The target is a hexosyltransferase from Acrobeloides nanus, possibly a single domain of it: MTSKRIFMIGQSQNSSLNKQVIEEARKFRDILILNFEEHYLNLTYKGYGMLEYVNKYCKNLKCVQKTDTDATVNVKGLEKLCNALPENEHIITGMVWHKLGVSRDPNGKHYIPPYVYPNEYYPDFATGTAYLLSGYHIAQRMLDSLRNNTPFFTSGNFRHVNEDALFTGMVRESARIKLQDIGGYMCCIKSHGVSYYLLLFMNLLA

The starting binder is a 114-residue nanobody: QVQLVESGGGLVQAEGSLRLSCLVSGDVLGILLMGWYRQAPGKQREFVARIFGGGSTDYADSVRGRFTISKDNSKKTLYLQMGSLQPEDTAVYYCRLIAYDDYWGQGTQVTVSS

A model of the two together, with the target as the first chain:
């Protein structure tokens, strides 16, 4: 199998809906159910869950493509891109943003106080609409960086940090993982709908 | 139909320079990656340089510092500027484009004499 899709969702307070989701997950094996309530503020927990899942269950995986469910991506092209990238070099590929200011408005959704992160700008990062993680064991390297080299994992602000700036910016930079700008060609259409994590696993070795 | 046509190869003395061009004909949507590969006689084809859709570049260690990949989107052309050429650079050079499909050119011969 060259690719596999997995939807990452949190749990509902509605026990009947949770039962239906569990039955679908058993039937199609394409849903990862996380141990927290589904909320739009939980994107950083989904990013963490992605890395834990890949690290635990996908040790021979060359590439993981993260995509918002409301974005259209060129899956065939991304599989060919994954094949062309080096397997023993860690790279994050996506649409790169520069100089995103750290939010200091205490009433803002993404407020980060200066004592948690004093820098004026986040590092360069791949936007959260879609990005590709490539290279064997990249998830372990990112997890090690998150746990050991960033202040956010143990902070009350973990769920408020921009998910993409956290994982593809700060975690990536601290882990010294390359960032490659593919421009807008990885994805094309955004909507304002509810975003789920869609993961595409590519080039899984037996 | 999409076609990649290389040009600019030829015979050059060691320490010389060449510039390869790759013209993309036809409409290509969503270019993810373009690159140059080479194949010397009796060897496997190897990566030389790549440029991502957003402009980031990467090079094989054997050519880093001597070769420069670039593109001109208005002319639909990919370039490889090769400097400080050595006999070991002798090969057929191929242009590659990854988008929805994976496209290759026919190749152009580069020969570096000592």
């Amino acid at each position: 199998m060259t690719s596999k899709r997995i939807f990452m969702i949190g749990q509902s307070q509605n026990s009947s809906l949770n039962k239906q989701v569990i039955e679908e997950a058993r039937k199609f094996r394409d849903i990862l159910i996380l141990n927290f309530e589904e909320h739009y503020l939980n994107l950083t927990y989904k990013g963490y869950g992605m890395l834990e899942y890949v690290n635990k269950y996908c040790k021979n995986l060359k590439c993981v493509q993260k995509t918002d469910t409301d974005a259209t991506v060129n899956v065939k092209g991304l599989e060919k891109l994954c094949n062309a990238l080096p397997e023993n070099e860690h790279i994050i590929t996506g649409m790169v943003w520069h100089k995103l200011g750290v939010s200091r408005d205490p009433n803002g959704k993404h407020y980060i106080p200066p004592y948690v992160y004093p820098n004026e700008y986040y590092p360069d990062f791949a936007t959260g609409t879609a990005y590709l993680l490539s290279g064997y064991h990249i998830a372990q390297r990112m997890l090690d960086s998150l746990r050991n080299n960033t202040p956010f994992f143990t902070s009350g602000n973990f769920r408020h940090v921009n998910e993409d700036a956290l994982f593809t910016g700060m975690v990536r930079e601290s882990a010294r993982i390359k960032l490659q700008d593919i421009g807008g060609y990885m994805c094309c259409i955004k909507s304002h709908g509810v975003s789920y994590y869609l993961l595409l696993f590519m080039n899984l070795l037996a | 139909q999409v076609q990649l046509v290389e040009s600019g190869g030829g015979l050059v003395q060691a320490e010389g320079s060449l510039r390869l061009s790759c013209l993309v004909s036809g409409d290509v949507l969503g270019i993810l990656l373009m690159g140059w590969y080479r194949q010397a006689p009796g060897k496997q084809r190897e990566f030389v340089a790549r440029i991502f859709g957003g402009g980031s570049t990467d090079y094989a260690d054997s050519v880093r510092g001597r070769f420069t990949i670039s593109k001109d989107n208005s002319k639909k052309t990919l370039y490889l500027q090769m400097g400080s050429l050595q006999p070991e650079d002798t090969a057929v050079y191929y242009c590659r484009l990854i988008a929805y499909d994976d496209y290759w050119g026919q190749g152009t011969q580069v020969t570096v004499s000592s």

The site spans a target helix carrying Lys76, Gly77, Lys80, Leu81 and Ala84, the adjoining Leu85, strand residues Thr93, Gln180 and Asp181, and a loop with Ile182 and Tyr185. All three of the nanobody's binding loops, CDR1 to CDR3, reach it. Numbering runs sequentially along each chain, without an antibody scheme.

Every structure and binding change here is computed, and none is measured in the lab. Each mutant is compared with the reference, the best design so far, which is initially the starting nanobody.

What does G30S do in CDR1, where the binder's Gly30 only grazes target Tyr185? It is predicted to be beneficial, and this mutant becomes the reference. Serine grazes the same tyrosine, so the contacts do not explain the gain.

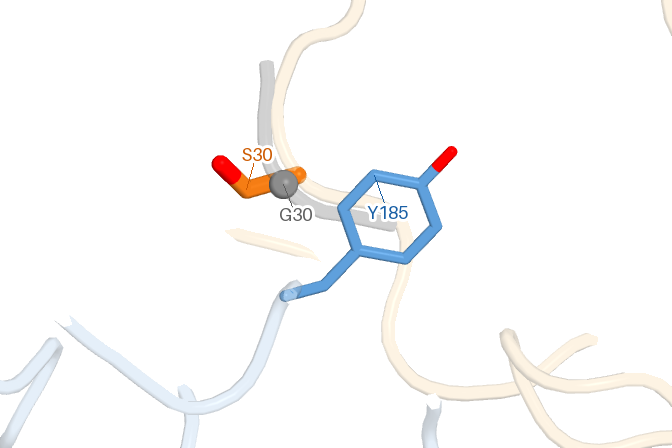
G30S beside target Tyr185, with the old side chain gray, the new one orange and target residues blue. Only one of the repeated predictions is pictured each time, with dashes for its possible hydrogen bonds; a bond that most other predictions lack is treated as absent in the text.

How does L32A fare, given that this CDR1 leucine rests against target Gly77, Ile182 and Tyr185? Computed binding goes down sharply, and the edit is dropped. The mutant cannot be placed reliably on the target. Alanine is probably too short to fill the hydrophobic space between helix and loop.

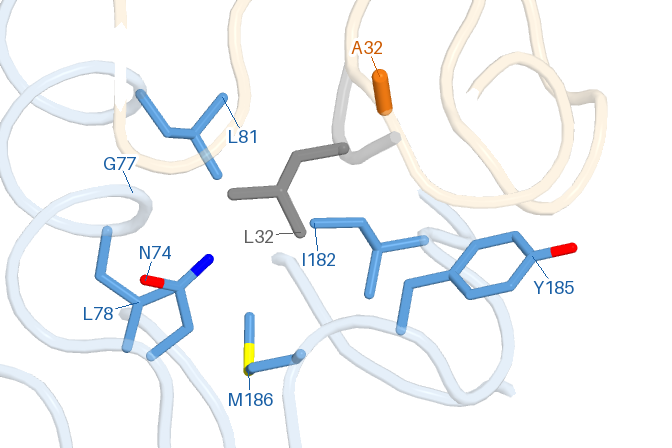
L32A overlaid on the reference pose, among target residues including Gly77, Ile182 and Tyr185.

What happens with G54R + G55P in CDR2? The binder's Gly54 forms backbone hydrogen bonds with target Asp181 and Ile182, while Gly55 brushes Asp181. The pair is expected to hurt badly and is discarded. No dependable binding position emerges. Both edits restrict backbone angles that glycine allows, which may distort the loop, but their effects cannot be separated.

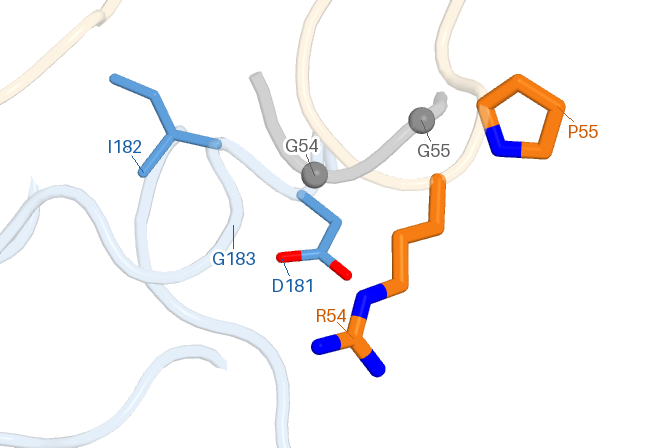
G54R + G55P near target Asp181, Ile182 and Gly183.

What about F52H, at a CDR2 phenylalanine lying against target Leu85, Thr93 and Gln180? This is predicted to be strongly deleterious, so the reference stands. The modelled complex becomes uncertain. Histidine's smaller, more polar ring plausibly covers this partly hydrophobic patch less well.

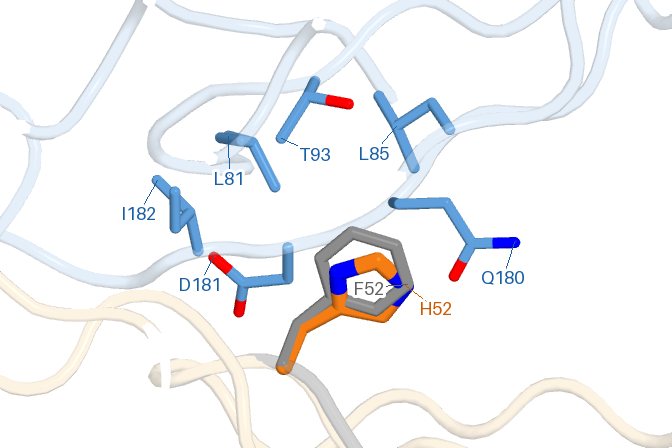
F52H overlaid on the reference pose, near target Leu85, Thr93 and Gln180.

In CDR3, the binder's Tyr100 leans on target Asn74, so what follows from Y100D? Computed binding goes up substantially, making this the new reference. Aspartate only skims target Asn74, Lys76 and Gly77, while the binder's Arg96 gains contact with target Ala84. A negative charge may suit the lysine-bearing helix, or removing the ring may let the loop settle.

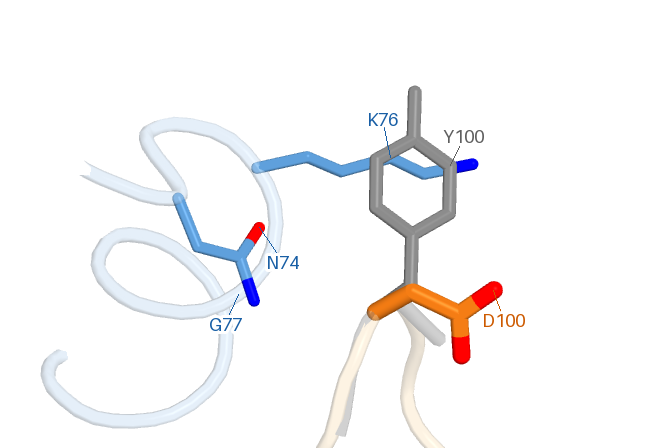
Y100D beside target Asn74, Lys76 and Gly77.

What is the effect of D101L, where the binder's aspartate forms salt bridges with target Lys76 and Lys80? It is expected to hurt and is not kept. Leucine finds no lasting contact, and the backbone hydrogen bond from binder Ala99 to target Asn74 disappears. The likely cost is the lost charge pairing, which a hydrocarbon side chain cannot replace.

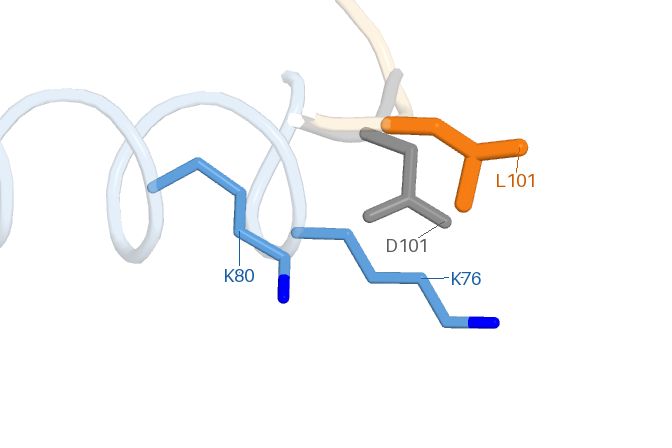
D101L with target Lys76 and Lys80.

How does D102W compare, when the binder's Asp102 sits against target Lys80? Computed binding falls steeply, leaving the reference unchanged. With no trustworthy pose, the cause is unclear, though tryptophan both adds bulk and removes a negative charge beside the lysine.

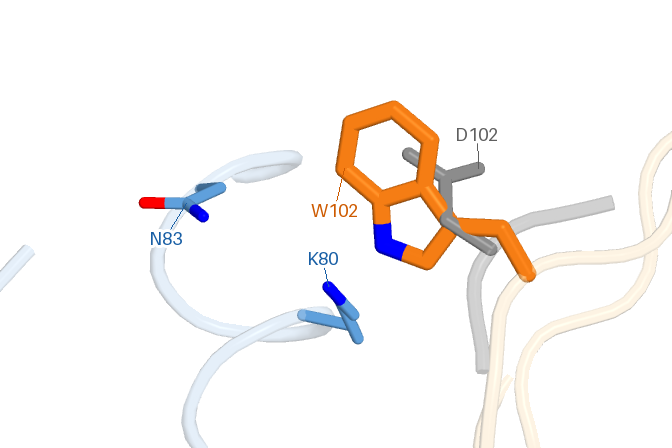
D102W near target Lys80 and Asn83.

Back in CDR1, what does L32H do to the leucine's fit against target Gly77, Ile182 and Tyr185? The edit is predicted to be highly deleterious and is set aside. Histidine touches target Leu81 and Met186 instead. Binder Ser56 and Ala99 lose their hydrogen bonds to target Asp181 and Asn74, and binder Arg96 leaves target Ala84. Together with the alanine result, this suggests that leucine's size and nonpolar character help seat the whole interface.

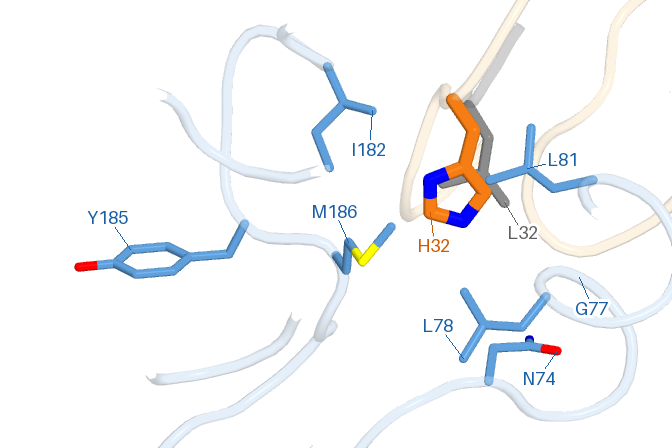
L32H among target Gly77, Leu81, Ile182, Tyr185 and Met186.

What comes of R96S, at the base of CDR3, where arginine meets target Ala84? It is expected to hurt considerably, and arginine stays. The mutant has no well-defined placement. Serine probably cannot reach the helix, and the arginine may also support its own loop.

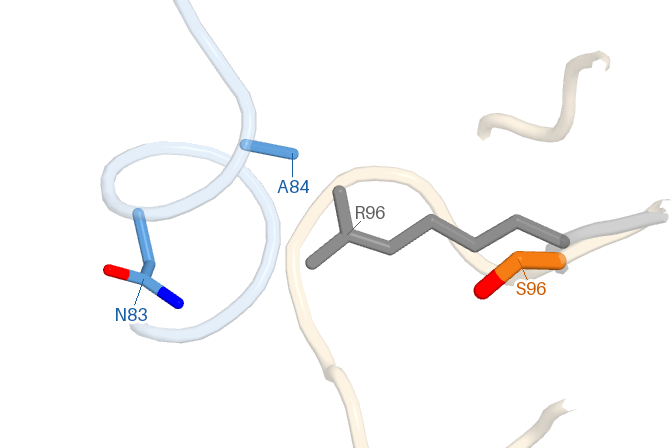
R96S overlaid on the reference pose, beside target Asn83 and Ala84.

How does F52K play out where the binder's ring covers target Leu85, Thr93 and Gln180? Computed binding goes far down, so phenylalanine remains. Again the docking is uncertain. A flexible, charged lysine seems a poor substitute for a flat, nonpolar face.

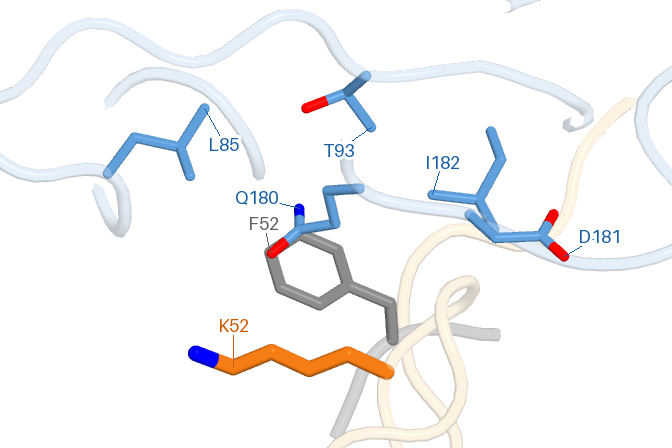
F52K near target Leu85, Thr93 and Gln180.

What does the single edit G54Q do at the glycine whose backbone pairs with target Asp181 and Ile182? It is predicted to be markedly deleterious and goes no further. Glutamine packs against target Asp181, Ile182 and Gly183, and binder Phe52 gains contact with Ile182, but only the backbone bond to Asp181 survives. Extra packing apparently cannot repay the disturbed backbone pairing.

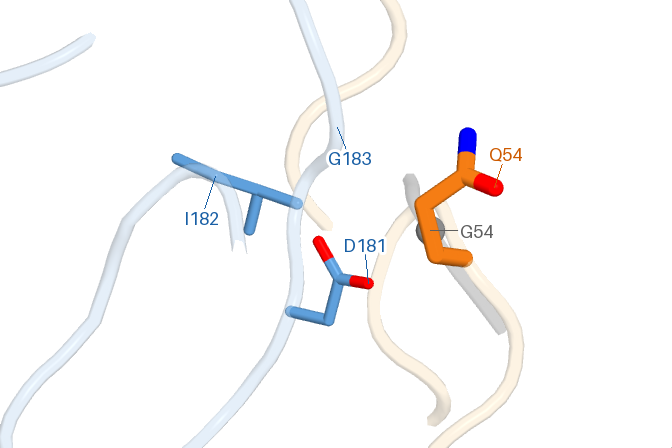
G54Q against target Asp181, Ile182 and Gly183.

What results from G53L + D100Y? The binder's Gly53 lightly touches target Asp181, Ile182 and Gly183, and its Asp100 skims target Asn74, Lys76 and Gly77. The combination is expected to hurt greatly and is rejected. No reliable complex is modelled. Leucine may crowd the target loop, but the second edit undoes an earlier gain, so Leu53 cannot be blamed on this evidence.

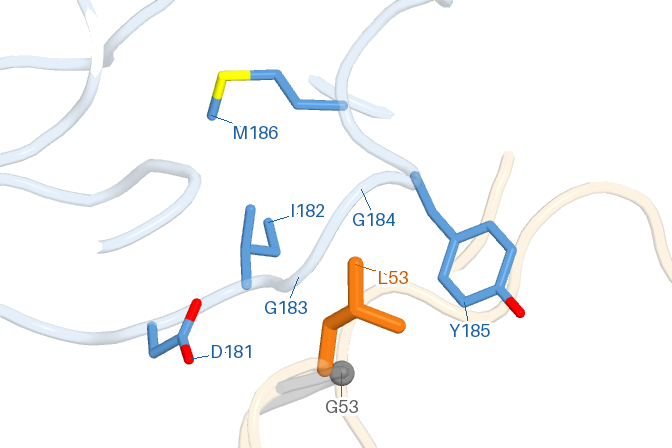
G53L overlaid on the reference pose, beside the target stretch from Asp181 to Met186.

And L29S + F52Y, where the binder's Leu29 has no steady target contact and Phe52 covers target Leu85, Thr93 and Gln180? Computed binding goes up, and both edits enter the reference. Ser29 also lacks steady contact, while Tyr52 keeps all three partners. Binder Asp58 gains a hydrogen bond to target Gln180 and is no longer close to the like-charged target Glu89, although binder Asp101 loses its bridge to target Lys76. Tyrosine probably fits because it preserves the six-membered ring, but neither edit can be credited alone.

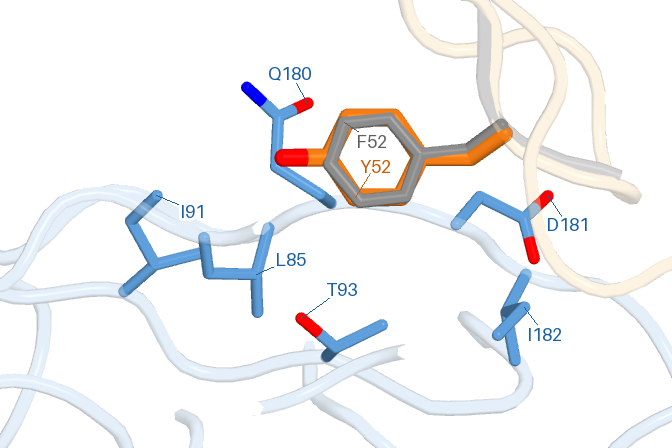
F52Y among target Leu85, Ile91, Thr93 and Gln180.

What does R50L change, given that this CDR2 arginine lies against target Leu85? It is predicted to be severely deleterious, so the reference holds. Leucine makes no stable target contact, binder Ser56 and Asp58 lose their hydrogen bonds to target Gln180, and Asp58 is again near target Glu89. Arginine may provide both reach and a positive charge that offsets these acids.

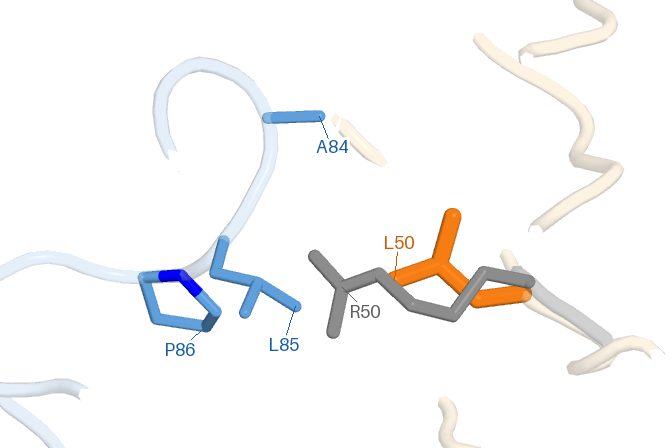
R50L near target Ala84, Leu85 and Pro86.

How about Y52N, where the binder's tyrosine rests on target Leu85, Thr93 and Gln180? Computed binding drops a long way, and tyrosine is retained. The mutant's position on the target is unresolved. Asparagine, like histidine and lysine, lacks the broad nonpolar ring this patch appears to prefer.

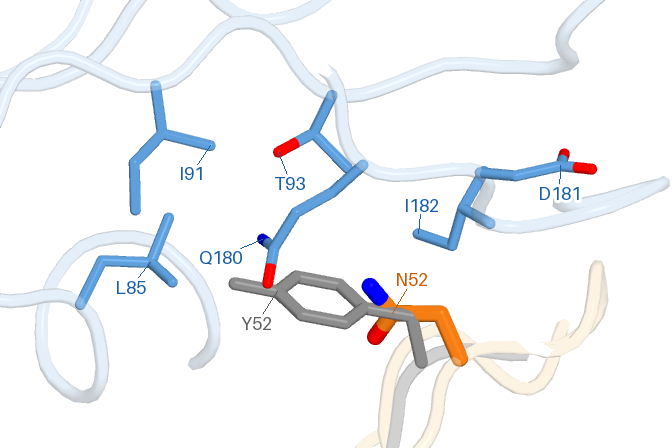
Y52N near target Leu85, Thr93 and Gln180.

What does D100Y do by itself, at the aspartate skimming target Asn74, Lys76 and Gly77? It is expected to hurt a great deal, and aspartate stays. Tyrosine leans on target Asn74 again, binder Arg96 loses target Ala84, and binder Asp101 switches its salt bridge from target Lys80 to Lys76. This mirrors Y100D and suggests that position 100 influences how the rest of CDR3 sits.

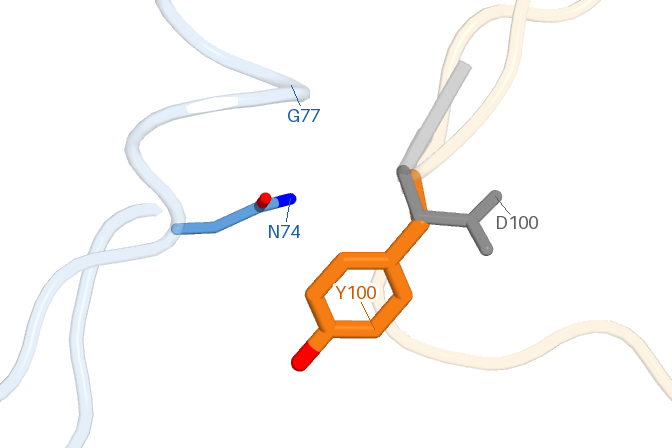
D100Y beside target Asn74 and Gly77.

The best design overall carries L29S + G30S + F52Y + Y100D. It has a confidently modelled interface and is predicted to bind far better than the start: QVQLVESGGGLVQAEGSLRLSCLVSGDVSSILLMGWYRQAPGKQREFVARIYGGGSTDYADSVRGRFTISKDNSKKTLYLQMGSLQPEDTAVYYCRLIADDDYWGQGTQVTVSS

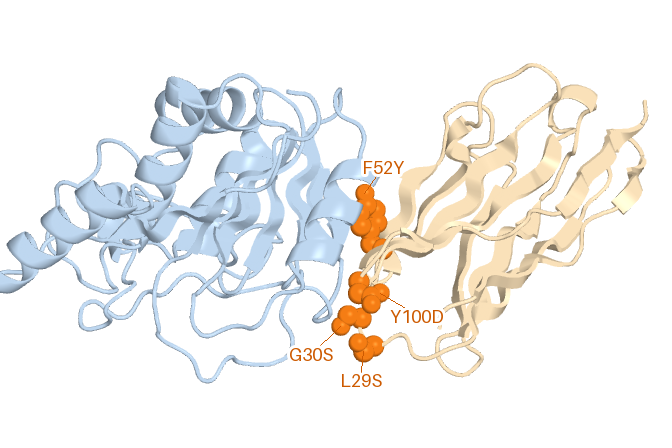
The final complex, with the target pale blue, the binder pale orange and side chains that differ from the start as orange spheres.

For this target, the predictions favor a hydrophobic center: leucine at binder position 32 against target Gly77, Ile182 and Tyr185, and phenylalanine or tyrosine at 52 over target Leu85, Thr93 and Gln180. Binder Leu33 and Ile98, both untested, add packing on target Leu81. Along the target strand, they favor glycine at binder position 54 for backbone pairing. Binder Ser56 and Asp58, also untested, bond to target Gln180, and Asp58 forms a salt bridge with target Lys178.

Facing the target helix, the predictions favor aspartates at binder positions 100 to 102, near its lysines, and long arginines at 50 and 96, reaching target Leu85 and Ala84. They disfavor small or polar replacements at 32, loss of the six-membered ring at 52, a bulky side chain at 54, shortening either arginine, and aromatic or hydrophobic residues in place of the three CDR3 aspartates.